# An antibody Fv against ribosomal protein bL17, mutation by mutation

The starting design is an antibody Fv, a pair of heavy and light variable domains, modelled against a patch of helices and loops on bL17, a protein of the bacterial large ribosomal subunit. All structures and binding effects described here are inferred by computation, not observed in experiments.

Target sequence: MKHQKNFKRLNMAGPLRMAVLRNQVISLIMNGSLTTTKARAKEARRFAERLVTLARGGNEMTLRRRAKALLPYKEEALVKLFKEIAPRYIERPGGYTRVLLLGRRMSDTAEMARIEWV

Starting design: VH: QVQLQQSGPRLVRPSQTLSLTCAISGDSVSSSNNIWSWIRQSPSRGLEWLGRTWYYGTWFNDYAVSVKSRITVNPDTSRNQFTLQLNSVTPEDTALYYCARSHRIGGKSAQGFDYWGQGTLVTVSS VL: QSALTQPASVSGSPGQSITISCTGTSSDVESMKYASWYQQHPDKAPKVLLYEVSKRPSGVSSRFSGSKSGNTASLTISGLQAEDQADYHCSSVASPAIRVFGGGTKLTVL

Predicted complex (target, then binder):
């Protein structure tokens, strides 16, 4: 129960919100960066870093299955995660991304940010 | 338990290739938890990490920017060793060369260099 | 030329505590979470004292301790002994694929 308190949207996250999060993380993996709102960038950061930490453990079938359960939509993203991204962080057990603040969007004044690999 | 034994020539002429070998006992060069590095030491620059090789489903390399265009680090699984080749050497490459292991635990820990070779003083001189 | 800055020398008397600093650049403060420390006696290979800032490998005396504040890692040697006279090196990760060392610190035991 305690760890649910670190999840900003307690019990209100629907399937749509998880699908958006997964698509954002896929975009980060495939494109190397992602521009979105500050809140979404921080959420994407936590999910992406969980995946990198998992994949750093080894390119093994057990770990690939666990990563696929977290990110089931796009096999190409999983391949890139294990073969390209995770190896870069072989001796760095955390802090794989940075979030850069970009100021407010003119259309709705949302605070914008870019997340990218370190 | 783990031992790293270095070998190779101690005198190399300018413009030639410096080649060193690090033989491993008590561990496997292809273990996915180990990272194999070359590090050199000189009075003017201290310790300088040069590059590494490691196995993660396939073989990977990383090289320091200062030597990236001239360095190759290769594993040899049949002899359980890894090598350094540094091309086009100059007198500034004169140093005491070490091989070293770094070790990680399940991707959770970035351990330091826990085993080192004995060192090989390589002089680059005409 | 070193990406990590250490004092060139420090000294202390037997029984005292001394601290050696290692400062990285401000551009990647996260890299100092992976700082490691090495002791090197003359004509010997370096020996790891600490990794991940403050973790001690088996067989390393508890007189060696480590800490971090911002982009500065510190090695503290308590109860200084004559055999602690050596060179001390810090290392960390400058970027995901690149390791670096400090310039080294010569410790003199008075």
């Amino acid at each position: 129960m305690k760890h649910q308190k670190n999840f900003k949207r307690l019990n209100m996250a629907g399937p749509l919100r998880m699908a958006v999060l997964r698509n954002q993380v896929i975009s980060l993996i495939m494109n190397g960066s992602l521009t979105t709102t500050k809140a979404r960038a921080k959420e994407a950061r936590r999910f992406a870093e969980r995946l990198v930490t998992l994949a750093r453990g080894g390119n093994e079938m057990t770990l690939r299955r666990r990563a696929k359960a977290l990110l089931p939509y796009k096999e190409e993203a999983l391949v890139k995660l294990f073969k390209e991204i995770a190896p870069r962080y072989i001796e760095r057990p955390g802090g794989y991304t940075r979030v850069l603040l970009l100021g407010r969007r003119m259309s709705d004044t949302a605070e914008m940010a870019r997340i990218e690999w370190v | 338990q783990v031992q790293l034994q270095q070998s190779g020539p101690r005198l190399v002429r300018p413009s030639q290739t410096l080649s060193l070998t690090c033989a491993i006992s008590g561990d496997s060069v292809s273990s996915s938890n180990n990272i194999w590095s070359w590090i050199r030491q000189s009075p003017s620059r201290g310790l300088e990490w040069l590059g590494r090789t490691w196995y993660y489903g396939t073989w990977f390399n990383d090289y320091a920017v200062s030597v990236k265009s001239r360095i190759t680090v290769n594993p040899d699984t049949s002899r359980n060793q890894f090598t350094l080749q540094l091309n086009s050497v100059t007198p500034e490459d004169t140093a005491l060369y070490y091989c070293a292991r770094s070790h990680r635990i399940g991707g959770k820990s970035a351990q330091g260099f826990d085993y080192w070779g004995q060192g090989t003083l390589v002089t680059v001189s005409s | 030329q070193s990406a990590l800055t250490q004092p060139a020398s420090v000294s202390g008397s037997p029984g005292q505590s001394i601290t050696i600093s290692c400062t990285g650049t401000s551009s990647d403060v996260e890299s100092m979470k992976y700082a490691s420390w090495y002791q090197q006696h003359p004509d010997k290979a370096p020996k790891v004292l600490l990794y991940e800032v403050s973790k001690r490998p088996s067989g390393v005396s508890s007189r060696f301790s480590g800490s971090k504040s911002g982009n500065t890692a510190s090695l503290t040697i308590s109860g200084l002994q004559a055999e602690d006279q050596a060179d001390y090196h810090c290392s960390s990760v400058a970027s995901p694929a690149i390791r670096v060392f400090g310039g080294g610190t010569k410790l003199t035991v008075l």

Binder residues carry H: for the heavy chain or L: for the light, and residues without a prefix belong to the target. Numbering runs sequentially along each chain rather than following an antibody scheme.

The Fv meets the target through its complementarity-determining regions (CDRs). Target Glu91 forms salt bridges with H:Arg52 and L:Arg99, hydrogen-bonds to H:Ser102, and rests against H:Ile35 and H:Ala110. Nearby, the aromatic residues H:Trp54, H:Tyr56 and H:Phe60 gather around target Pro87, while H:Arg104 and H:Gly107 reach target Arg56. On the light-chain side, L:Asp28 pairs with target Arg92, and L:Tyr34 lies along Arg92 and Pro93.

Each step is compared with the current lead, the best design so far, beginning with this one.

## 1. H:Ala110 to Gly

Mutating H:Ala110 to Gly lowers predicted affinity. This CDR-H3 alanine sits against target Glu91. Glycine removes the methyl group and loosens the backbone, either of which could matter, but the variant cannot be placed reliably on the target.

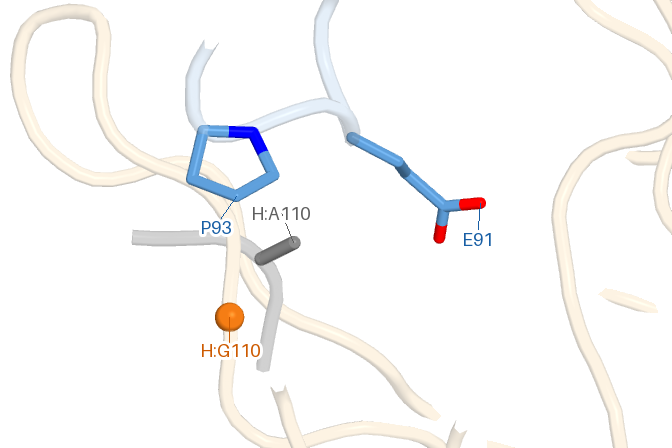
H:Ala110 to Gly beside target Glu91 and Pro93, with the old side chain gray, the new one orange and target residues blue. Each close-up shows one of several predicted models, with close polar atoms joined by dashes; some don't hold up in repeat predictions, and the text doesn't count them.

## 2. H:Ser109 to Arg and L:Arg99 to Gly

With H:Ser109 to Arg and L:Arg99 to Gly together, predicted affinity is lower. The CDR-H3 serine only grazes target Pro93, whereas the CDR-L3 arginine forms a salt bridge with Glu91. Losing that charge pair is a plausible cost, although the new pose is uncertain and the mutations cannot be judged separately.

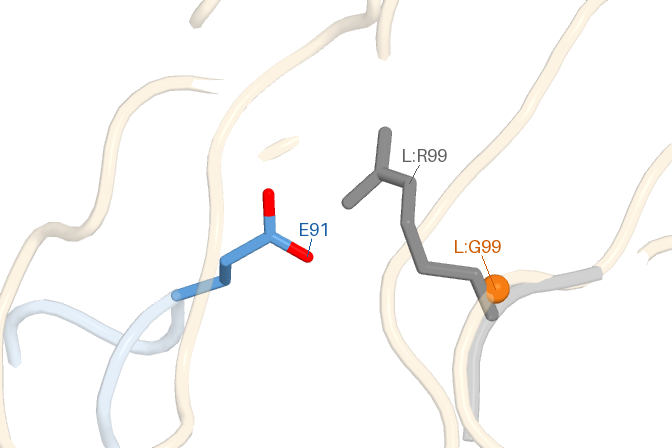
L:Arg99 to Gly near target Glu91, with the variant laid onto the earlier design's pose.

## 3. L:Val93 to Leu

L:Val93 to Leu gives higher predicted affinity, and the variant becomes the current lead. Valine at this CDR-L3 position hardly reaches target Glu91. Leucine, longer by a carbon, packs against Arg92, and L:Pro96 gains contact with that residue too. An arginine has a hydrocarbon stem beneath its charged tip, so added nonpolar packing may explain the gain.

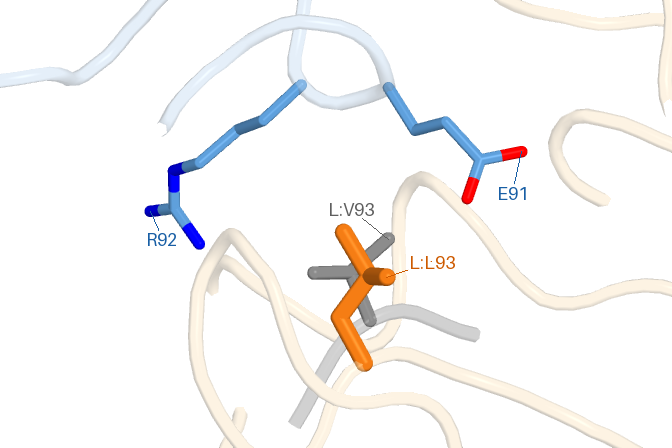
L:Val93 to Leu with target Glu91 and Arg92.

## 4. L:Ser31 to Met and L:Ala97 to Leu

Combining L:Ser31 to Met with L:Ala97 to Leu lowers predicted affinity. In CDR-L1, serine's faint contact with target Arg92 gives way to a methionine with no consistent partner. In CDR-L3, leucine packs against Arg88, which alanine only brushes.

Elsewhere, however, L:Leu93 and L:Pro96 lose their packing on Arg92, and H:Ser102 loses its hydrogen bond to Glu91. The local gain seems to be outweighed by disturbance around it.

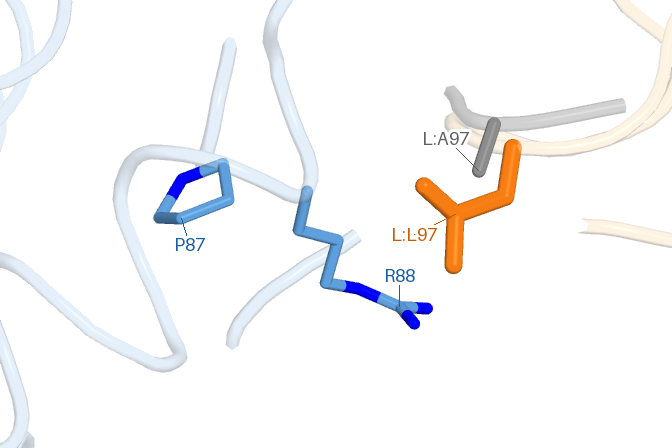
L:Ala97 to Leu beside target Pro87 and Arg88.

## 5. H:Ser102 to Thr

Predicted affinity is about the same after H:Ser102 to Thr, so the current lead keeps serine. Threonine also carries a hydroxyl, but here in CDR-H3 it only skims target Glu91, without serine's hydrogen bond. That bond may therefore contribute little, as often happens when a polar group can bond to water instead.

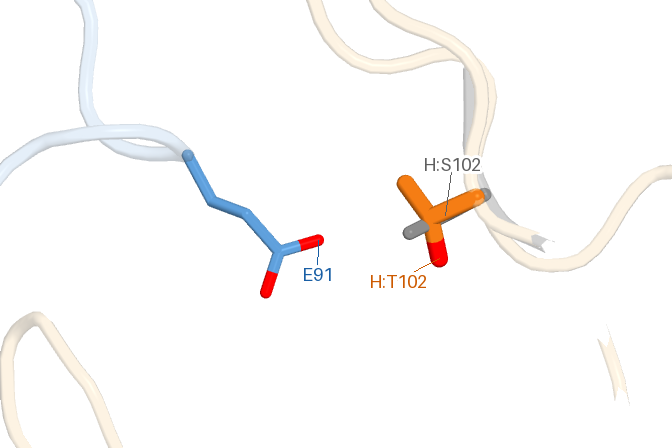
H:Ser102 to Thr next to target Glu91.

## 6. H:Trp54 to His and H:Phe60 to Trp

Pairing H:Trp54 to His with H:Phe60 to Trp makes predicted affinity far lower. In the current lead's CDR-H2, the tryptophan covers target Pro87 and Ile90, and the phenylalanine lies against Lys83 and Pro87. Histidine may be too polar for the first site, or tryptophan too bulky for the second. No dependable pose emerges to help decide.

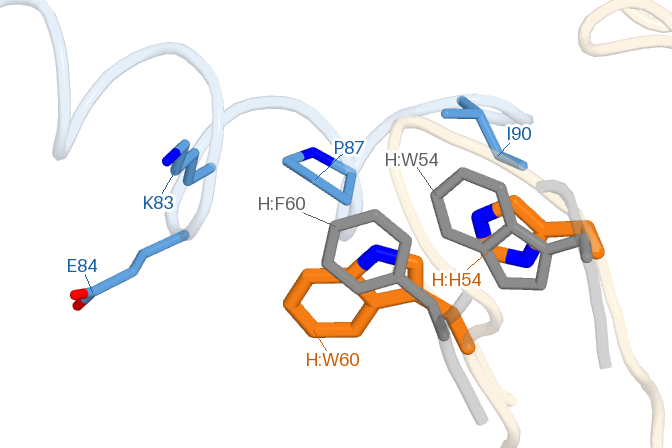
H:Trp54 to His and H:Phe60 to Trp with target Lys83, Glu84, Pro87 and Ile90.

## 7. H:Arg104 to His and L:Leu93 to Tyr

Predicted affinity falls steeply when H:Arg104 to His accompanies L:Leu93 to Tyr. The CDR-H3 arginine hydrogen-bonds to the backbone of target Arg56 and leans on Ile90, while the leucine contacts Arg92. Histidine lacks arginine's reach and tyrosine needs more room than leucine, so either could be responsible. The variant's own contacts are uncertain.

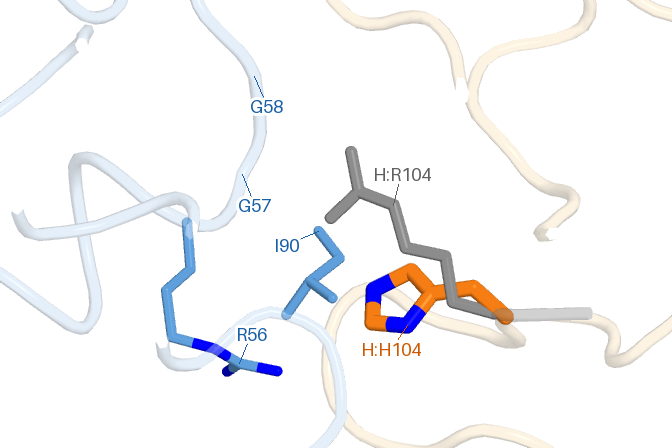
H:Arg104 to His, laid onto the earlier design's pose, with target Arg56, Gly57, Gly58 and Ile90.

## 8. H:Arg104 to Val and L:Arg99 to Tyr

The variant carrying H:Arg104 to Val and L:Arg99 to Tyr has far lower predicted affinity and no well-defined pose. Valine's short, nonpolar side chain cannot reproduce the hydrogen bond to the target's Arg56 backbone. L:Arg99 touches Glu91 only lightly in the current lead, but tyrosine still removes a positive charge near it. Steps 7 and 8 both point toward H:Arg104, though neither isolates it.

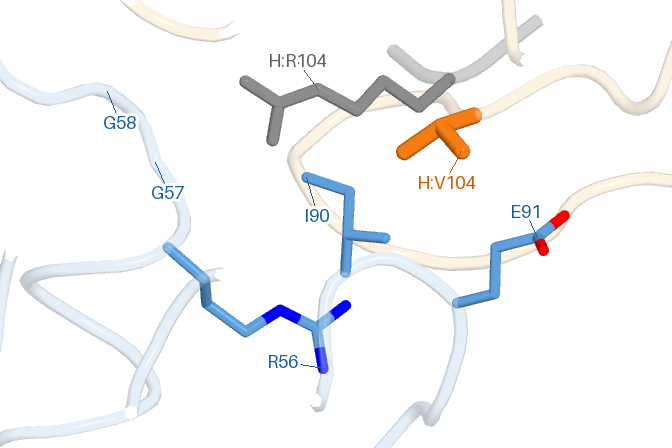
H:Arg104 to Val among target Arg56, Gly57, Gly58, Ile90 and Glu91.

## 9. H:Phe60 to Tyr and L:Ala97 to Thr

Together, H:Phe60 to Tyr and L:Ala97 to Thr raise predicted affinity, and both join L:Leu93 in the current lead. Tyrosine keeps a ring against target Pro87 and adds a hydroxyl, turning a packing contact with Lys83 into a hydrogen bond to its backbone. Threonine settles against Arg88, which alanine scarcely reaches, without the neighboring losses seen in step 4. Either mutation, or both, may supply the gain.

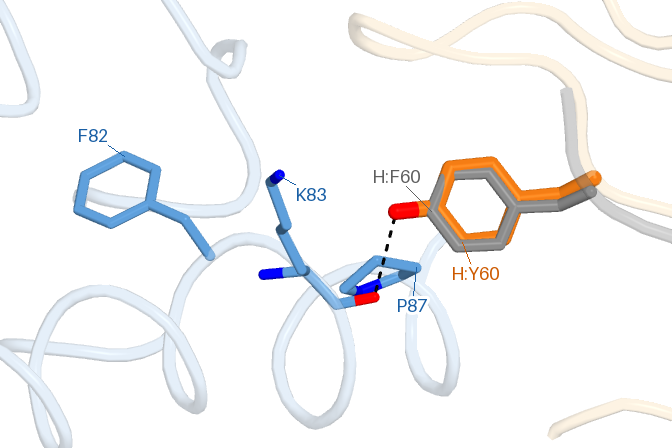
H:Phe60 to Tyr with target Phe82, Lys83 and Pro87.

## 10. H:Arg52 to Ala

On its own, H:Arg52 to Ala leaves predicted affinity far lower. The CDR-H2 arginine forms a salt bridge with target Glu91, and alanine has neither the charge nor the length to replace it. Although the variant's placement is unreliable, so large a loss from a single mutation suggests that this pairing anchors the interface.

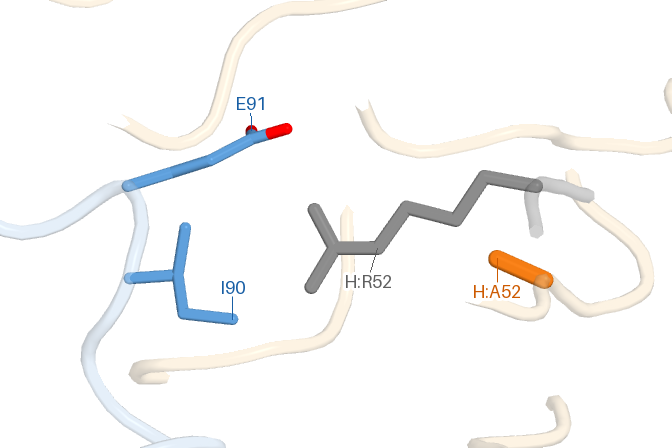
H:Arg52 to Ala near target Ile90 and Glu91.

## 11. L:Ser31 to Tyr

Changing L:Ser31 to Tyr sharply lowers predicted affinity. Serine makes only glancing contact with target Arg92, and the variant has no trustworthy pose, so contacts do not explain the drop. Limited room at this position would fit both this result and the methionine variant in step 4.

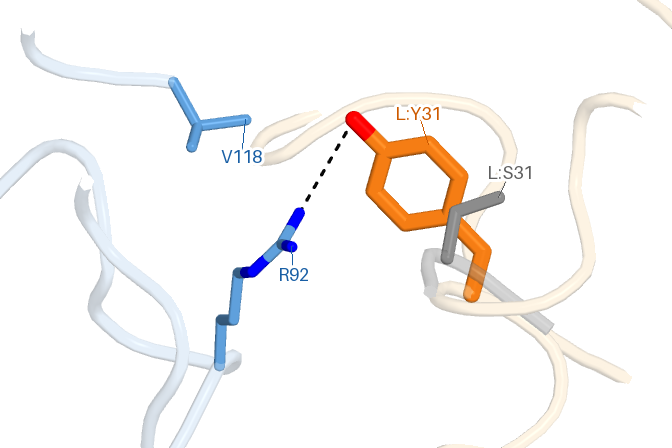
L:Ser31 to Tyr with target Arg92 and Val118.

## 12. H:Arg104 to Lys

Predicted affinity is lower with H:Arg104 to Lys. Lysine retains the positive charge and the packing on target Ile90, but loses the hydrogen bond to the Arg56 backbone. Arginine's branched guanidinium group thus seems worth having, even close to the like charge of Arg56.

Other contacts shift and may contribute. H:Tyr56 trades packing on Arg56 for a hydrogen bond to the Asn59 backbone, and L:Leu93 gains contact with Glu91. H:Ser102 loses its bond to Glu91, and L:Pro96 its packing on Arg88.

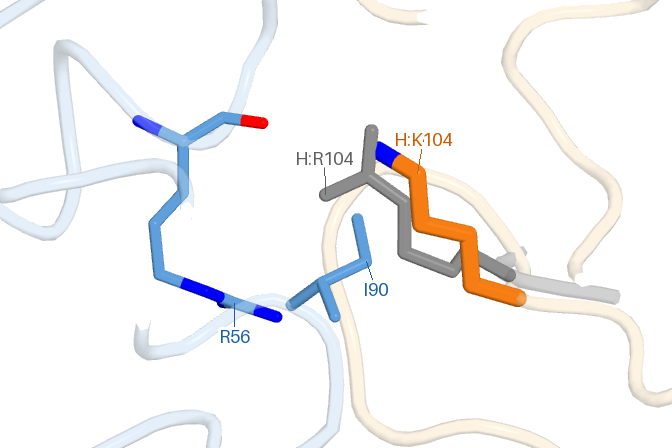
H:Arg104 to Lys beside target Arg56 and Ile90.

## 13. L:Arg99 to His

L:Arg99 to His leaves predicted affinity essentially unchanged, and arginine stays. In the current lead, this arginine forms a salt bridge with target Glu91. Histidine makes a hydrogen bond instead, while L:Pro96 loses its packing on Arg92. A salt bridge from this position appears to be replaceable.

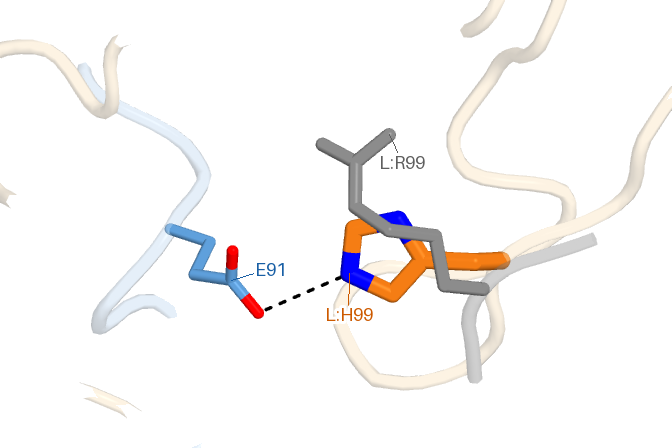
L:Arg99 to His next to target Glu91.

## 14. L:Glu30 to Trp

After L:Glu30 to Trp, predicted affinity is much lower. This CDR-L1 glutamate has only marginal contact with target Arg92, but opposite charges can attract without close packing. Losing that attraction or introducing a large ring could be the cause; the modelled complex is too uncertain to say.

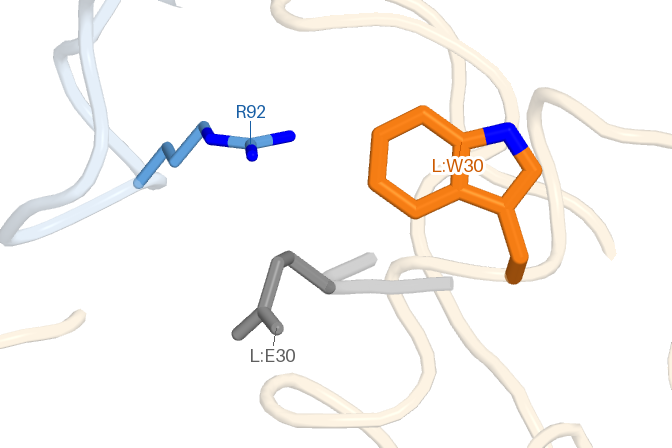
L:Glu30 to Trp near target Arg92, with the variant laid onto the earlier design's pose.

## 15. L:Arg99 to Asn

Mutating L:Arg99 to Asn gives far lower predicted affinity. The salt bridge with target Glu91 becomes a hydrogen bond, and L:Pro96 no longer packs against Arg92. Histidine produces the same changes at no apparent cost, so these contacts do not explain the difference. Perhaps its ring fills space that the smaller asparagine leaves empty.

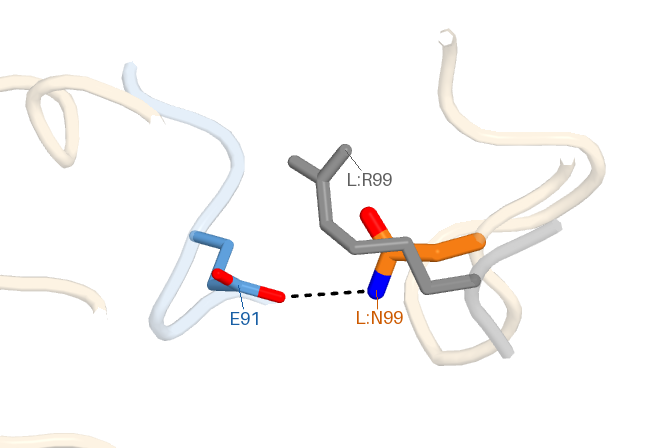
L:Arg99 to Asn next to target Glu91.

## 16. H:Trp54 to Phe

With H:Trp54 to Phe, predicted affinity is higher, and the mutation enters the current lead. Phenylalanine covers target Pro87 and Ile90 as tryptophan does, and nearby H:Tyr56 gains a hydrogen bond to the Gly58 backbone. A smaller ring may let the loop settle closer while, unlike the histidine in step 6, keeping the contact nonpolar.

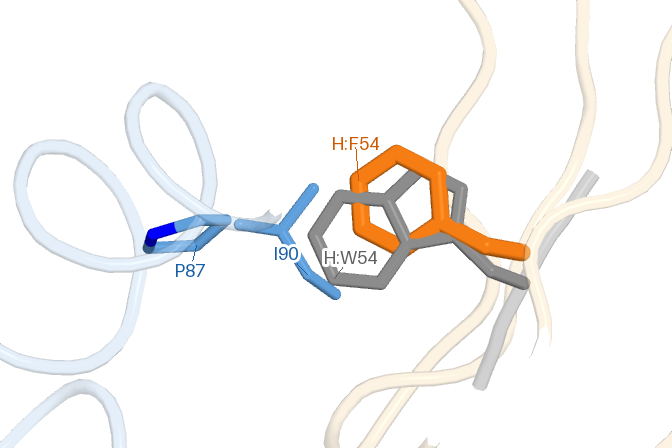
H:Trp54 to Phe with target Pro87 and Ile90.

## The final design and what the target wants

The best design overall comes from step 16 and carries H:Trp54 to Phe, H:Phe60 to Tyr, L:Val93 to Leu and L:Ala97 to Thr. Its predicted affinity is far higher than the starting design's, and its interface is modelled with confidence.

Final design: VH: QVQLQQSGPRLVRPSQTLSLTCAISGDSVSSSNNIWSWIRQSPSRGLEWLGRTFYYGTWYNDYAVSVKSRITVNPDTSRNQFTLQLNSVTPEDTALYYCARSHRIGGKSAQGFDYWGQGTLVTVSS VL: QSALTQPASVSGSPGQSITISCTGTSSDVESMKYASWYQQHPDKAPKVLLYEVSKRPSGVSSRFSGSKSGNTASLTISGLQAEDQADYHCSSLASPTIRVFGGGTKLTVL

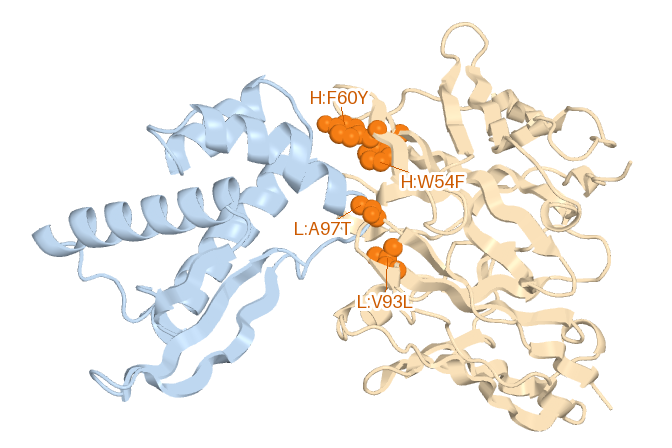
The whole final complex, with the target pale blue, the binder pale orange and side chains that differ from the start as orange spheres.

Around target Glu91, the predictions favor arginine at H:52 and alanine over glycine at H:110. Position L:99 accepts arginine or histidine but fares poorly with asparagine, and H:102 takes serine or threonine. At H:104, arginine reaches the target's Arg56 backbone and is preferred even to lysine.

Over target Pro87 and Ile90, the favored surface is aromatic: phenylalanine at H:54, with tyrosines at H:56 and H:60 that also hydrogen-bond to the target backbone. Along target Arg92 and Arg88, the predictions favor moderate packing from L:Leu93 and L:Thr97, alongside the retained contacts of L:Asp28, L:Tyr34 and L:Pro96. The support for H:Tyr60 and L:Thr97 applies to them as a pair.

The changes to avoid, by these predictions, are removing the arginines at H:52 and H:104 and placing large aromatic rings at L:30 or L:31. Modest adjustments of size and polarity that preserve neighboring contacts fare best.